# Designing a minibinder for a SnoaL-like domain protein

The target is a SnoaL-like domain protein from Roseobacteraceae.

Target sequence: MPPKVIRKAEGRARHEARAEDIALALMGVGPLPCDMFAVDATWERGTEVPAAGRSAIVKIFEDLTAPDTITVDQVVSHGKAASVSGRLTRGTQSRIFCHVIRHTNETATKIAQVVSFEHSGGRNGI

Starting binder, the first template: DRILEEVLRIADGEPTEEGFQRMTRLYVIAAGEADKGEERAQRLYRRVSRIWRAFARRVFRQQ

Computed backbone of the complex, before any changes:
């Protein structure tokens, strides 16, 4: 079954809607063509060493497991940057997440950088 | 600068989800302004980015 996605805001601007779709894909929900990432894009997850380059990011996507539910609480956009944050569930575990996305330009043609936090293995991850 | 002052004020407080959401908005604004290329905006972004990451680690560690 596809995961349940709950969105808090309606009538989002195009840049916010795009950021939301990207964030969902970063969590394993919905498609994102791999060429959406710049060749030298990076994806930093928590305190881990950033994945450097489109190829490394694609390998991460191969291992993603969608959560059971996603609730999007906040979407922010300014210039080439955006963030998407909220909460998700995996089984009985409830976690918070945040993805900050920077594009190469304001027309949002390629993703240059992602910085993500999701609590894994902690209290909410029990 | 008002962005940095507010970021520092939030960072001095409890690592709450509300504080994190507010700081994340300021971080995104700083990032978007830095993308315009001005050196002062880039310096602000670098400072805010460090504080944001440290604060995020506190918030996500407590979850």

Nothing here was tested at the bench, so all structures and effects on binding are computed predictions.

## Helix 2 and the C-terminal end

Problem: Binder Phe20 rests on target Cys98, while binder Gln63 touches target Ile96 and hydrogen-bonds through its backbone to His119. What does F20H+Q63E do?

Solution: The predicted effect is negative. His20 still meets Cys98, but Glu63 keeps only its packing on His119. The lost contacts, or histidine's greater polarity, may be responsible.

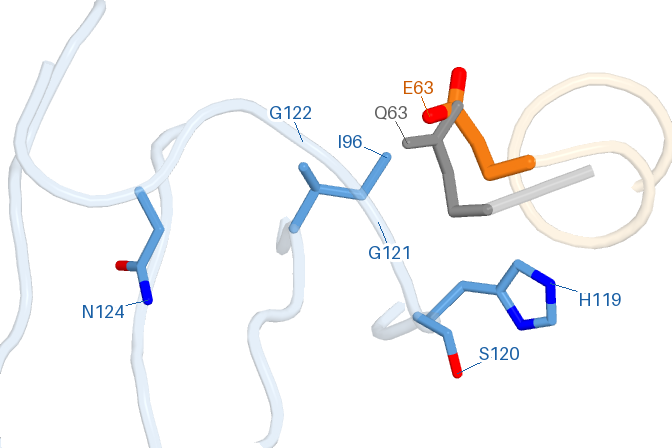
Q63E near target Ile96 and His119, with the old side chain gray, the new one orange and target residues blue. Here and below, any dashes link polar atoms that lie close in one sampled model; a bond that most other predictions lack is treated as absent in the text.

Problem: Binder Asp35 and Arg53 form salt bridges with target Arg102 and Glu44, respectively; binder Arg57 and Phe60 lie against target Phe117. How does D35L+R53S+R57Q+F60L fare?

Solution: Predicted binding is much weaker, and no reliable pose emerges. Removing both charge pairs while shrinking a hydrophobic side chain probably costs too much.

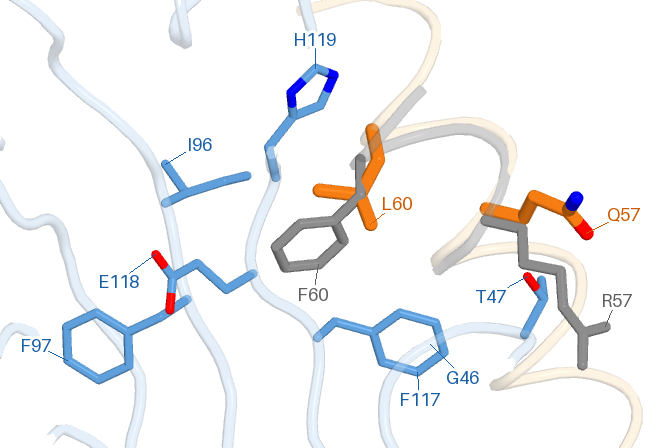
F60L and R57Q near target Ile96, Phe97 and Phe117.

Problem: Binder Val28 sits on target Val76 and Ala81 to Ser83, binder Glu33 hydrogen-bonds to target His78, and binder Gln63 reaches target His119. What follows from V28L+E33V+Q63V?

Solution: This mutant is predicted to impair binding severely, leaving its placement uncertain. Valine cannot supply Glu33's hydrogen bond, though the other replacements may also contribute.

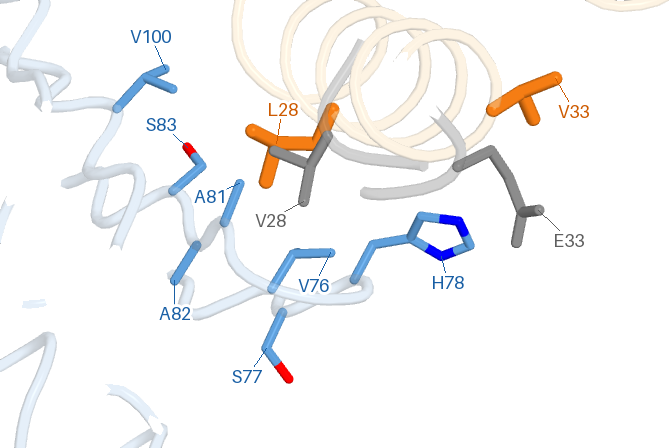
V28L and E33V near target Val76, His78 and Ala81.

Problem: Binder Gln21 contacts target Gln74, binder Ile29 and Glu33 meet target His78, and binder Arg53 pairs with target Glu44. What about Q21P+I29V+E33A+R53L?

Solution: The predicted effect is strongly negative, with no dependable pose. Proline may distort helix 2, and alanine and leucine cannot make the polar contacts they replace.

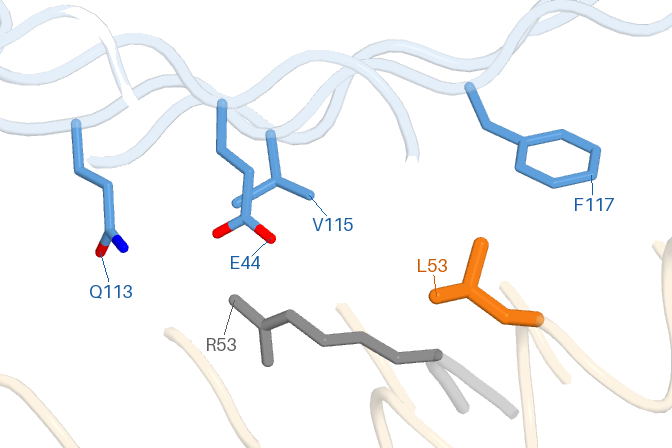
R53L near target Glu44, Val115 and Phe117.

Problem: Binder Glu33 bonds to target His78, binder Asp35 and Tyr45 engage target Arg102, and binder Phe60 covers target Ile96 and Phe117. How does E33L+D35E+Y45F+F60Y compare?

Solution: Predicted binding is far weaker, and the pose is unresolved. Even similar residues change the chemistry: Phe45 lacks a hydrogen-bonding hydroxyl, while Tyr60 brings one to a largely nonpolar patch. Either could add to the loss of Glu33.

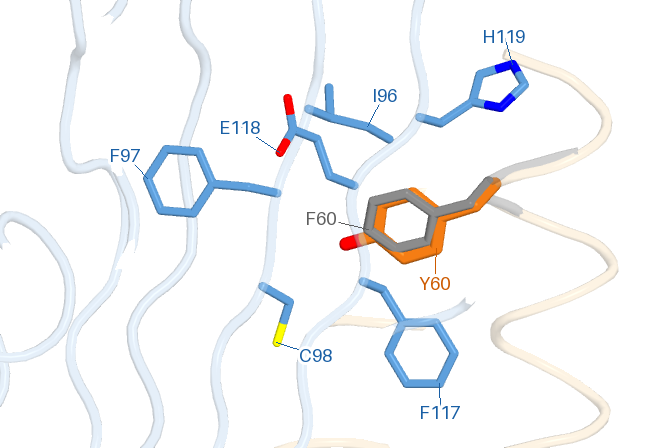
F60Y near target Ile96, Phe97 and Phe117.

## The central strands

Problem: Binder Phe20 contacts target Cys98, binder Thr24 grazes target Cys98 and Val100, and binder Glu33 bonds to target His78. What does F20M+T24D+E33H do?

Solution: It is predicted to impair binding greatly and yields no trustworthy pose. Burying a charge at position 24 is one plausible cause.

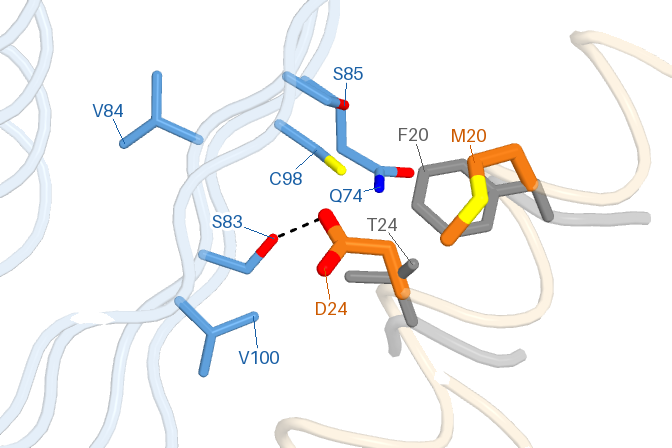
T24D and F20M near target Ser83, Cys98 and Val100.

Problem: Binder Gly19 has no lasting target contact, and binder Gln21 packs against target Gln74, also bonding to it through the backbone. What is the effect of G19A+Q21L?

Solution: Predicted binding is much stronger, and this mutant becomes the template. Leu21 keeps both interactions, Ala19 stays off the target, and binder Arg57 loses its packing on target Phe117. These contacts do not explain the gain. Both new residues favor helices, so they may stabilize helix 2.

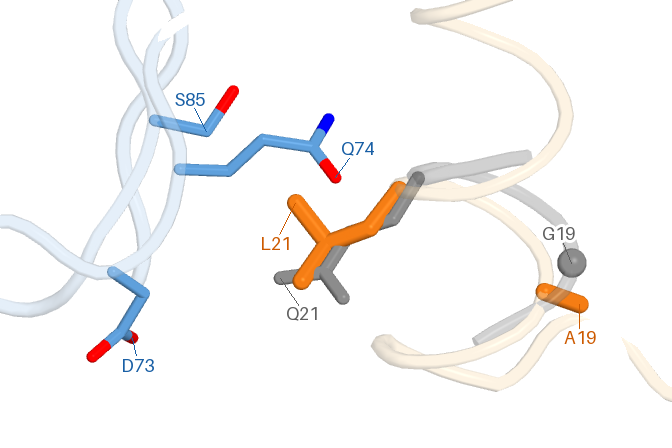
Q21L and G19A near target Asp73, Gln74 and Ser85.

Problem: Binder Phe20 touches target Cys98, while binder Ala56 and Phe60 share target Phe117. How does F20I+A56R+F60L fare?

Solution: Predicted binding is essentially unchanged, so the template stays. The binder shifts: Ile20 meets target Phe117 and His119, and Leu60 meets target Gly46, Thr47 and Phe117. Arg56 forms a salt bridge with target Glu44 and bonds to the target's backbone. These gains may offset lost packing, including that of binder Trp52 on Phe117.

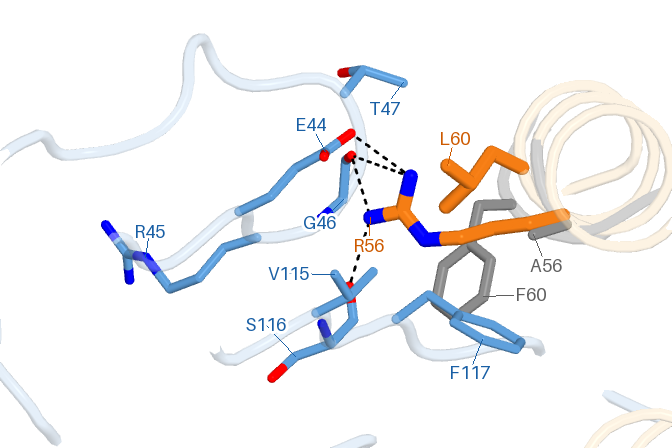
F60L and A56R near target Glu44, Gly46 and Phe117.

Problem: Binder Val28 nestles among target Val76, Ser77 and Ala81 to Ser83, and binder Gln63 touches target Ile96 and His119. What does V28M+Q63F change?

Solution: The predicted effect is neutral, and the template is kept. Met28 reaches target Val100, but Phe63 only brushes His119 and binder Leu21 leaves target Gln74. The site apparently has room for a flexible, longer side chain.

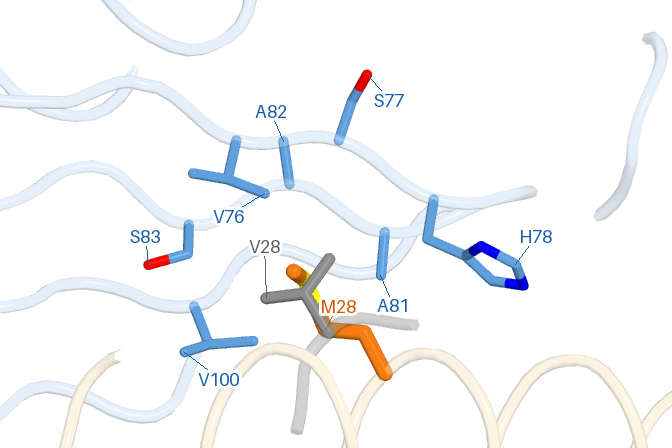
V28M near target Val76, Ala81, Ser83 and Val100.

Problem: Binder Glu17 and Phe60 touch target Ile96, binder Arg25 bonds to target Gln74, and binder Tyr27 lies on target Val100. What follows from E17L+R25K+Y27E+F60M?

Solution: The predicted effect is sharply negative, with no credible pose. A carboxylate probably suits Val100 poorly, and two aromatic rings disappear together.

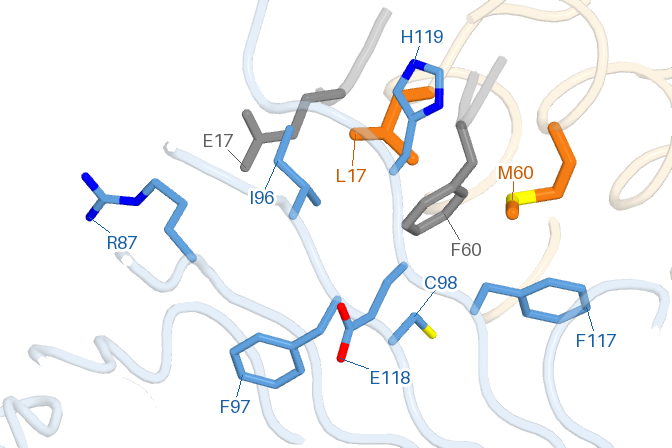
F60M and E17L near target Arg87, Ile96 and Phe117.

## Around target Arg102 and Glu44

Problem: Binder Asp1 and Glu5 make no steady target contacts, binder Ala31 touches target Arg102, and binder Arg53 pairs with target Glu44. How does D1N+E5D+A31M+R53Y compare?

Solution: This mutant is predicted to improve binding and becomes the template. Met31 adds packing on target Ala81 and Val100. Tyr53 trades the salt bridge for a hydrogen bond to Glu44 and lies against target Val115. Asn1 and Asp5 remain off the interface, so broader nonpolar contact is the likely benefit, though no replacement is isolated.

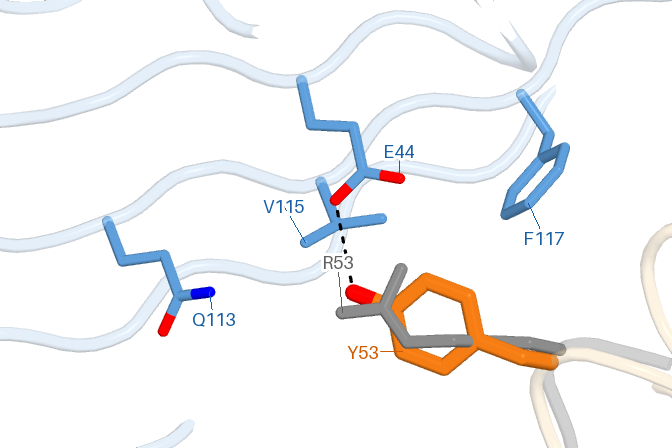
R53Y near target Glu44, Val115 and Phe117.

Problem: In this template, neither binder Ala34 nor Gln63 contacts the target steadily. What does A34G+Q63N do?

Solution: Predicted binding is weaker. Neither new residue gains a contact, yet the pose moves, separating binder Met31 from target Ala81 and binder Glu17 from target Ile96. Glycine may loosen helix 2.

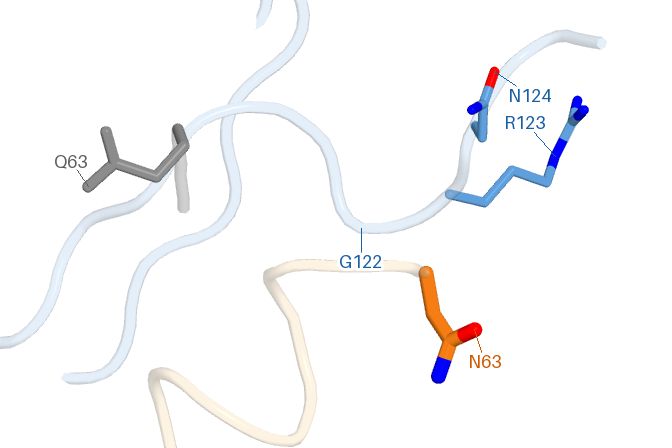
Q63N near target Gly122, Arg123 and Asn124.

Problem: Binder Met31 spans target Ala81, Val100 and Arg102, binder Tyr53 meets target Glu44 and Val115, and binder Ala56 faces target Phe117. What about M31N+Y53H+A56L?

Solution: The predicted effect is strongly negative, and the binder cannot be placed reliably. Asparagine and histidine are shorter and more polar than the residues they replace, which probably sacrifices nonpolar packing.

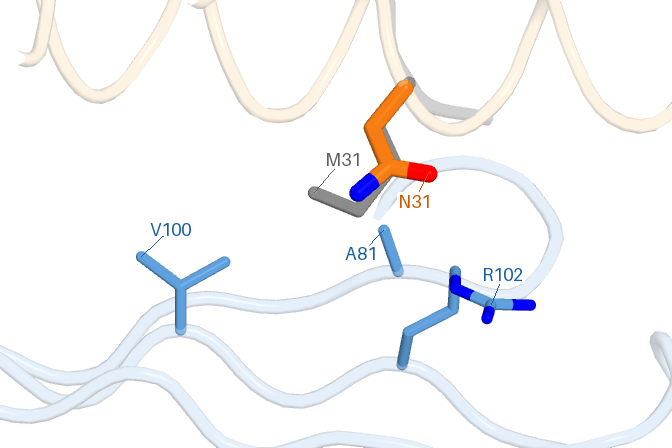
M31N near target Ala81, Val100 and Arg102.

## Target Phe117, Ile96 and their neighbors

Problem: Binder Glu33 bonds to target His78, binder Arg57 skims target Phe117, and binder Phe60 covers target Ile96 to Cys98, Phe117 and Glu118. How does E33L+R57S+F60V fare?

Solution: It is predicted to impair binding substantially. In a shifted pose, Leu33 hardly reaches His78, Ser57 has no steady partner, and Val60 meets only target Phe117 and His119. Binder Trp52 also leaves Phe117. Valine seems too small to cover the patch, and the His78 bond is gone.

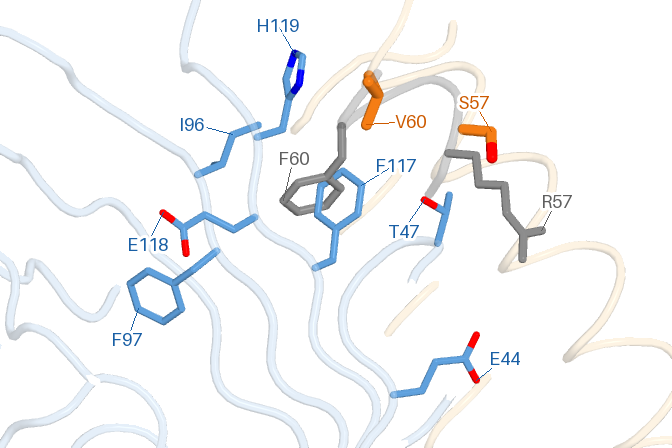
F60V and R57S near target Ile96, Phe117 and His119.

Problem: Binder Met31 touches target Ala81, Val100 and Arg102, and binder Ala56 and Phe60 rest on target Phe117. What is the effect of M31F+A56S+F60Y?

Solution: Predicted binding is much weaker, and the pose changes. Phe31 trades Ala81 for target Gln113 and Val115, Ser56 bonds to target His119, and Tyr60 retains only target Ile96. The added bulk and hydroxyls may draw helix 3 off its nonpolar site.

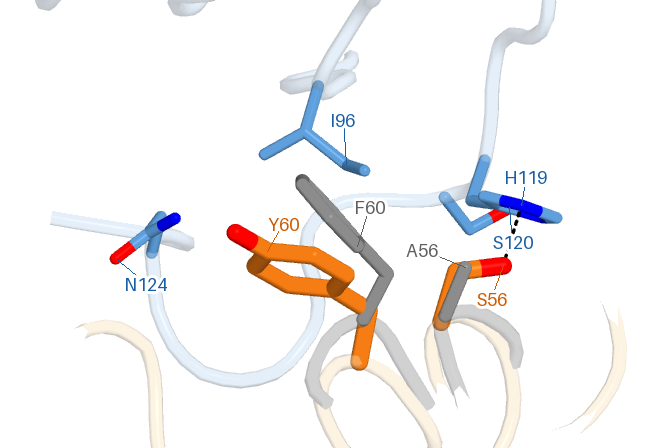
F60Y and A56S near target Ile96, His119 and Ser120.

Problem: Binder Thr24 lightly touches target Ser83 and Cys98, binder Tyr27 contacts target Val100, and binder Ala56 and Arg57 face target Phe117. What does T24F+Y27L+A56M+R57T do?

Solution: The predicted effect is heavily negative, without a convincing pose. A phenyl ring at position 24 may be too large to fit against the sheet.

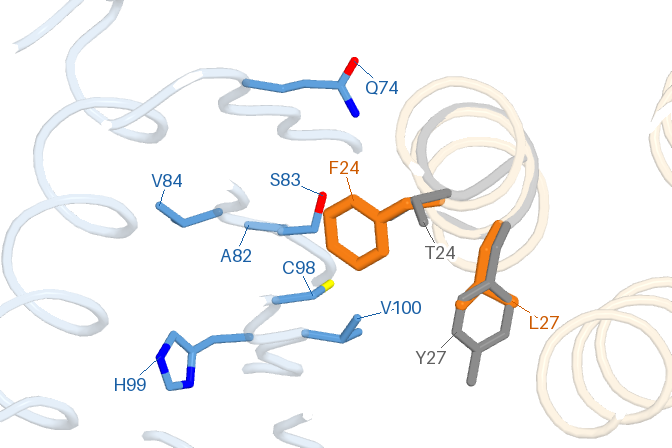
T24F and Y27L near target Ser83, Cys98 and Val100.

Problem: Binder Glu17 touches target Ile96, binder Leu21 contacts target Gln74, and binder Tyr27 lies on target Val100. How does E17Y+L21T+Y27M compare?

Solution: Predicted binding is stronger, and this mutant becomes the template. Tyr17 lies across target Asp73, Ser85, Gly86 and Ile96, hydrogen-bonding to Asp73 and the Gly86 backbone. Thr21 keeps the backbone bond to Gln74 without the packing, and Met27 still meets Val100. Tyrosine's ring and hydroxyl seem suited to this mixed surface, though its contribution is not isolated.

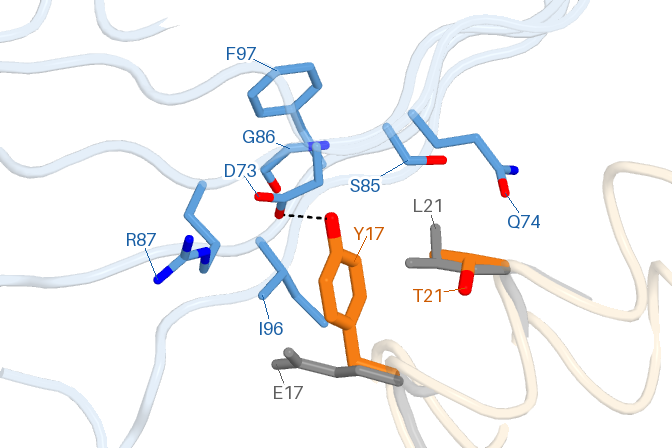
E17Y and L21T near target Asp73, Gln74, Gly86 and Ile96.

## What this target wants

The best design carries D1N+E5D+E17Y+G19A+Q21T+Y27M+A31M+R53Y. Its modelled interface is confident, and its predicted binding is much stronger than the starting binder's.

Final sequence: NRILDEVLRIADGEPTYEAFTRMTRLMVIAMGEADKGEERAQRLYRRVSRIWYAFARRVFRQQ

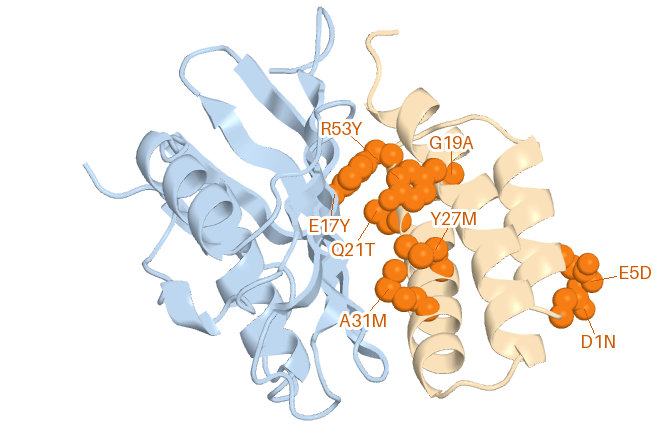
The final complex, with the target pale blue, the binder pale orange and side chains that differ from the start as orange spheres.

The predictions favor nonpolar coverage of the target's strands. On binder helix 2, that means Phe20 on target Cys98, valine or methionine at 28 on target Val76 and Ala81, and methionines at 27 and 31 on target Val100. On helix 3, binder Trp52, Tyr53, Ala56 and Phe60 gather around target Phe117. Leucine at 60 breaks even only alongside Ile20 and Arg56, in a shifted pose.

At the edges, they favor side chains that both pack and hydrogen-bond: binder Tyr17 at target Asp73 and binder Glu33 at target His78. Binder position 21 accepts leucine or threonine, with its backbone bonded to target Gln74, and alanine at 19 may support the helix.

The predictions disfavor mutants that put proline or glycine into helix 2, charge or bulk at binder position 24, or a carboxylate at 27. The same goes for those that replace Glu33 or put asparagine or phenylalanine at 31. Because every mutant combines replacements, these preferences remain inferences.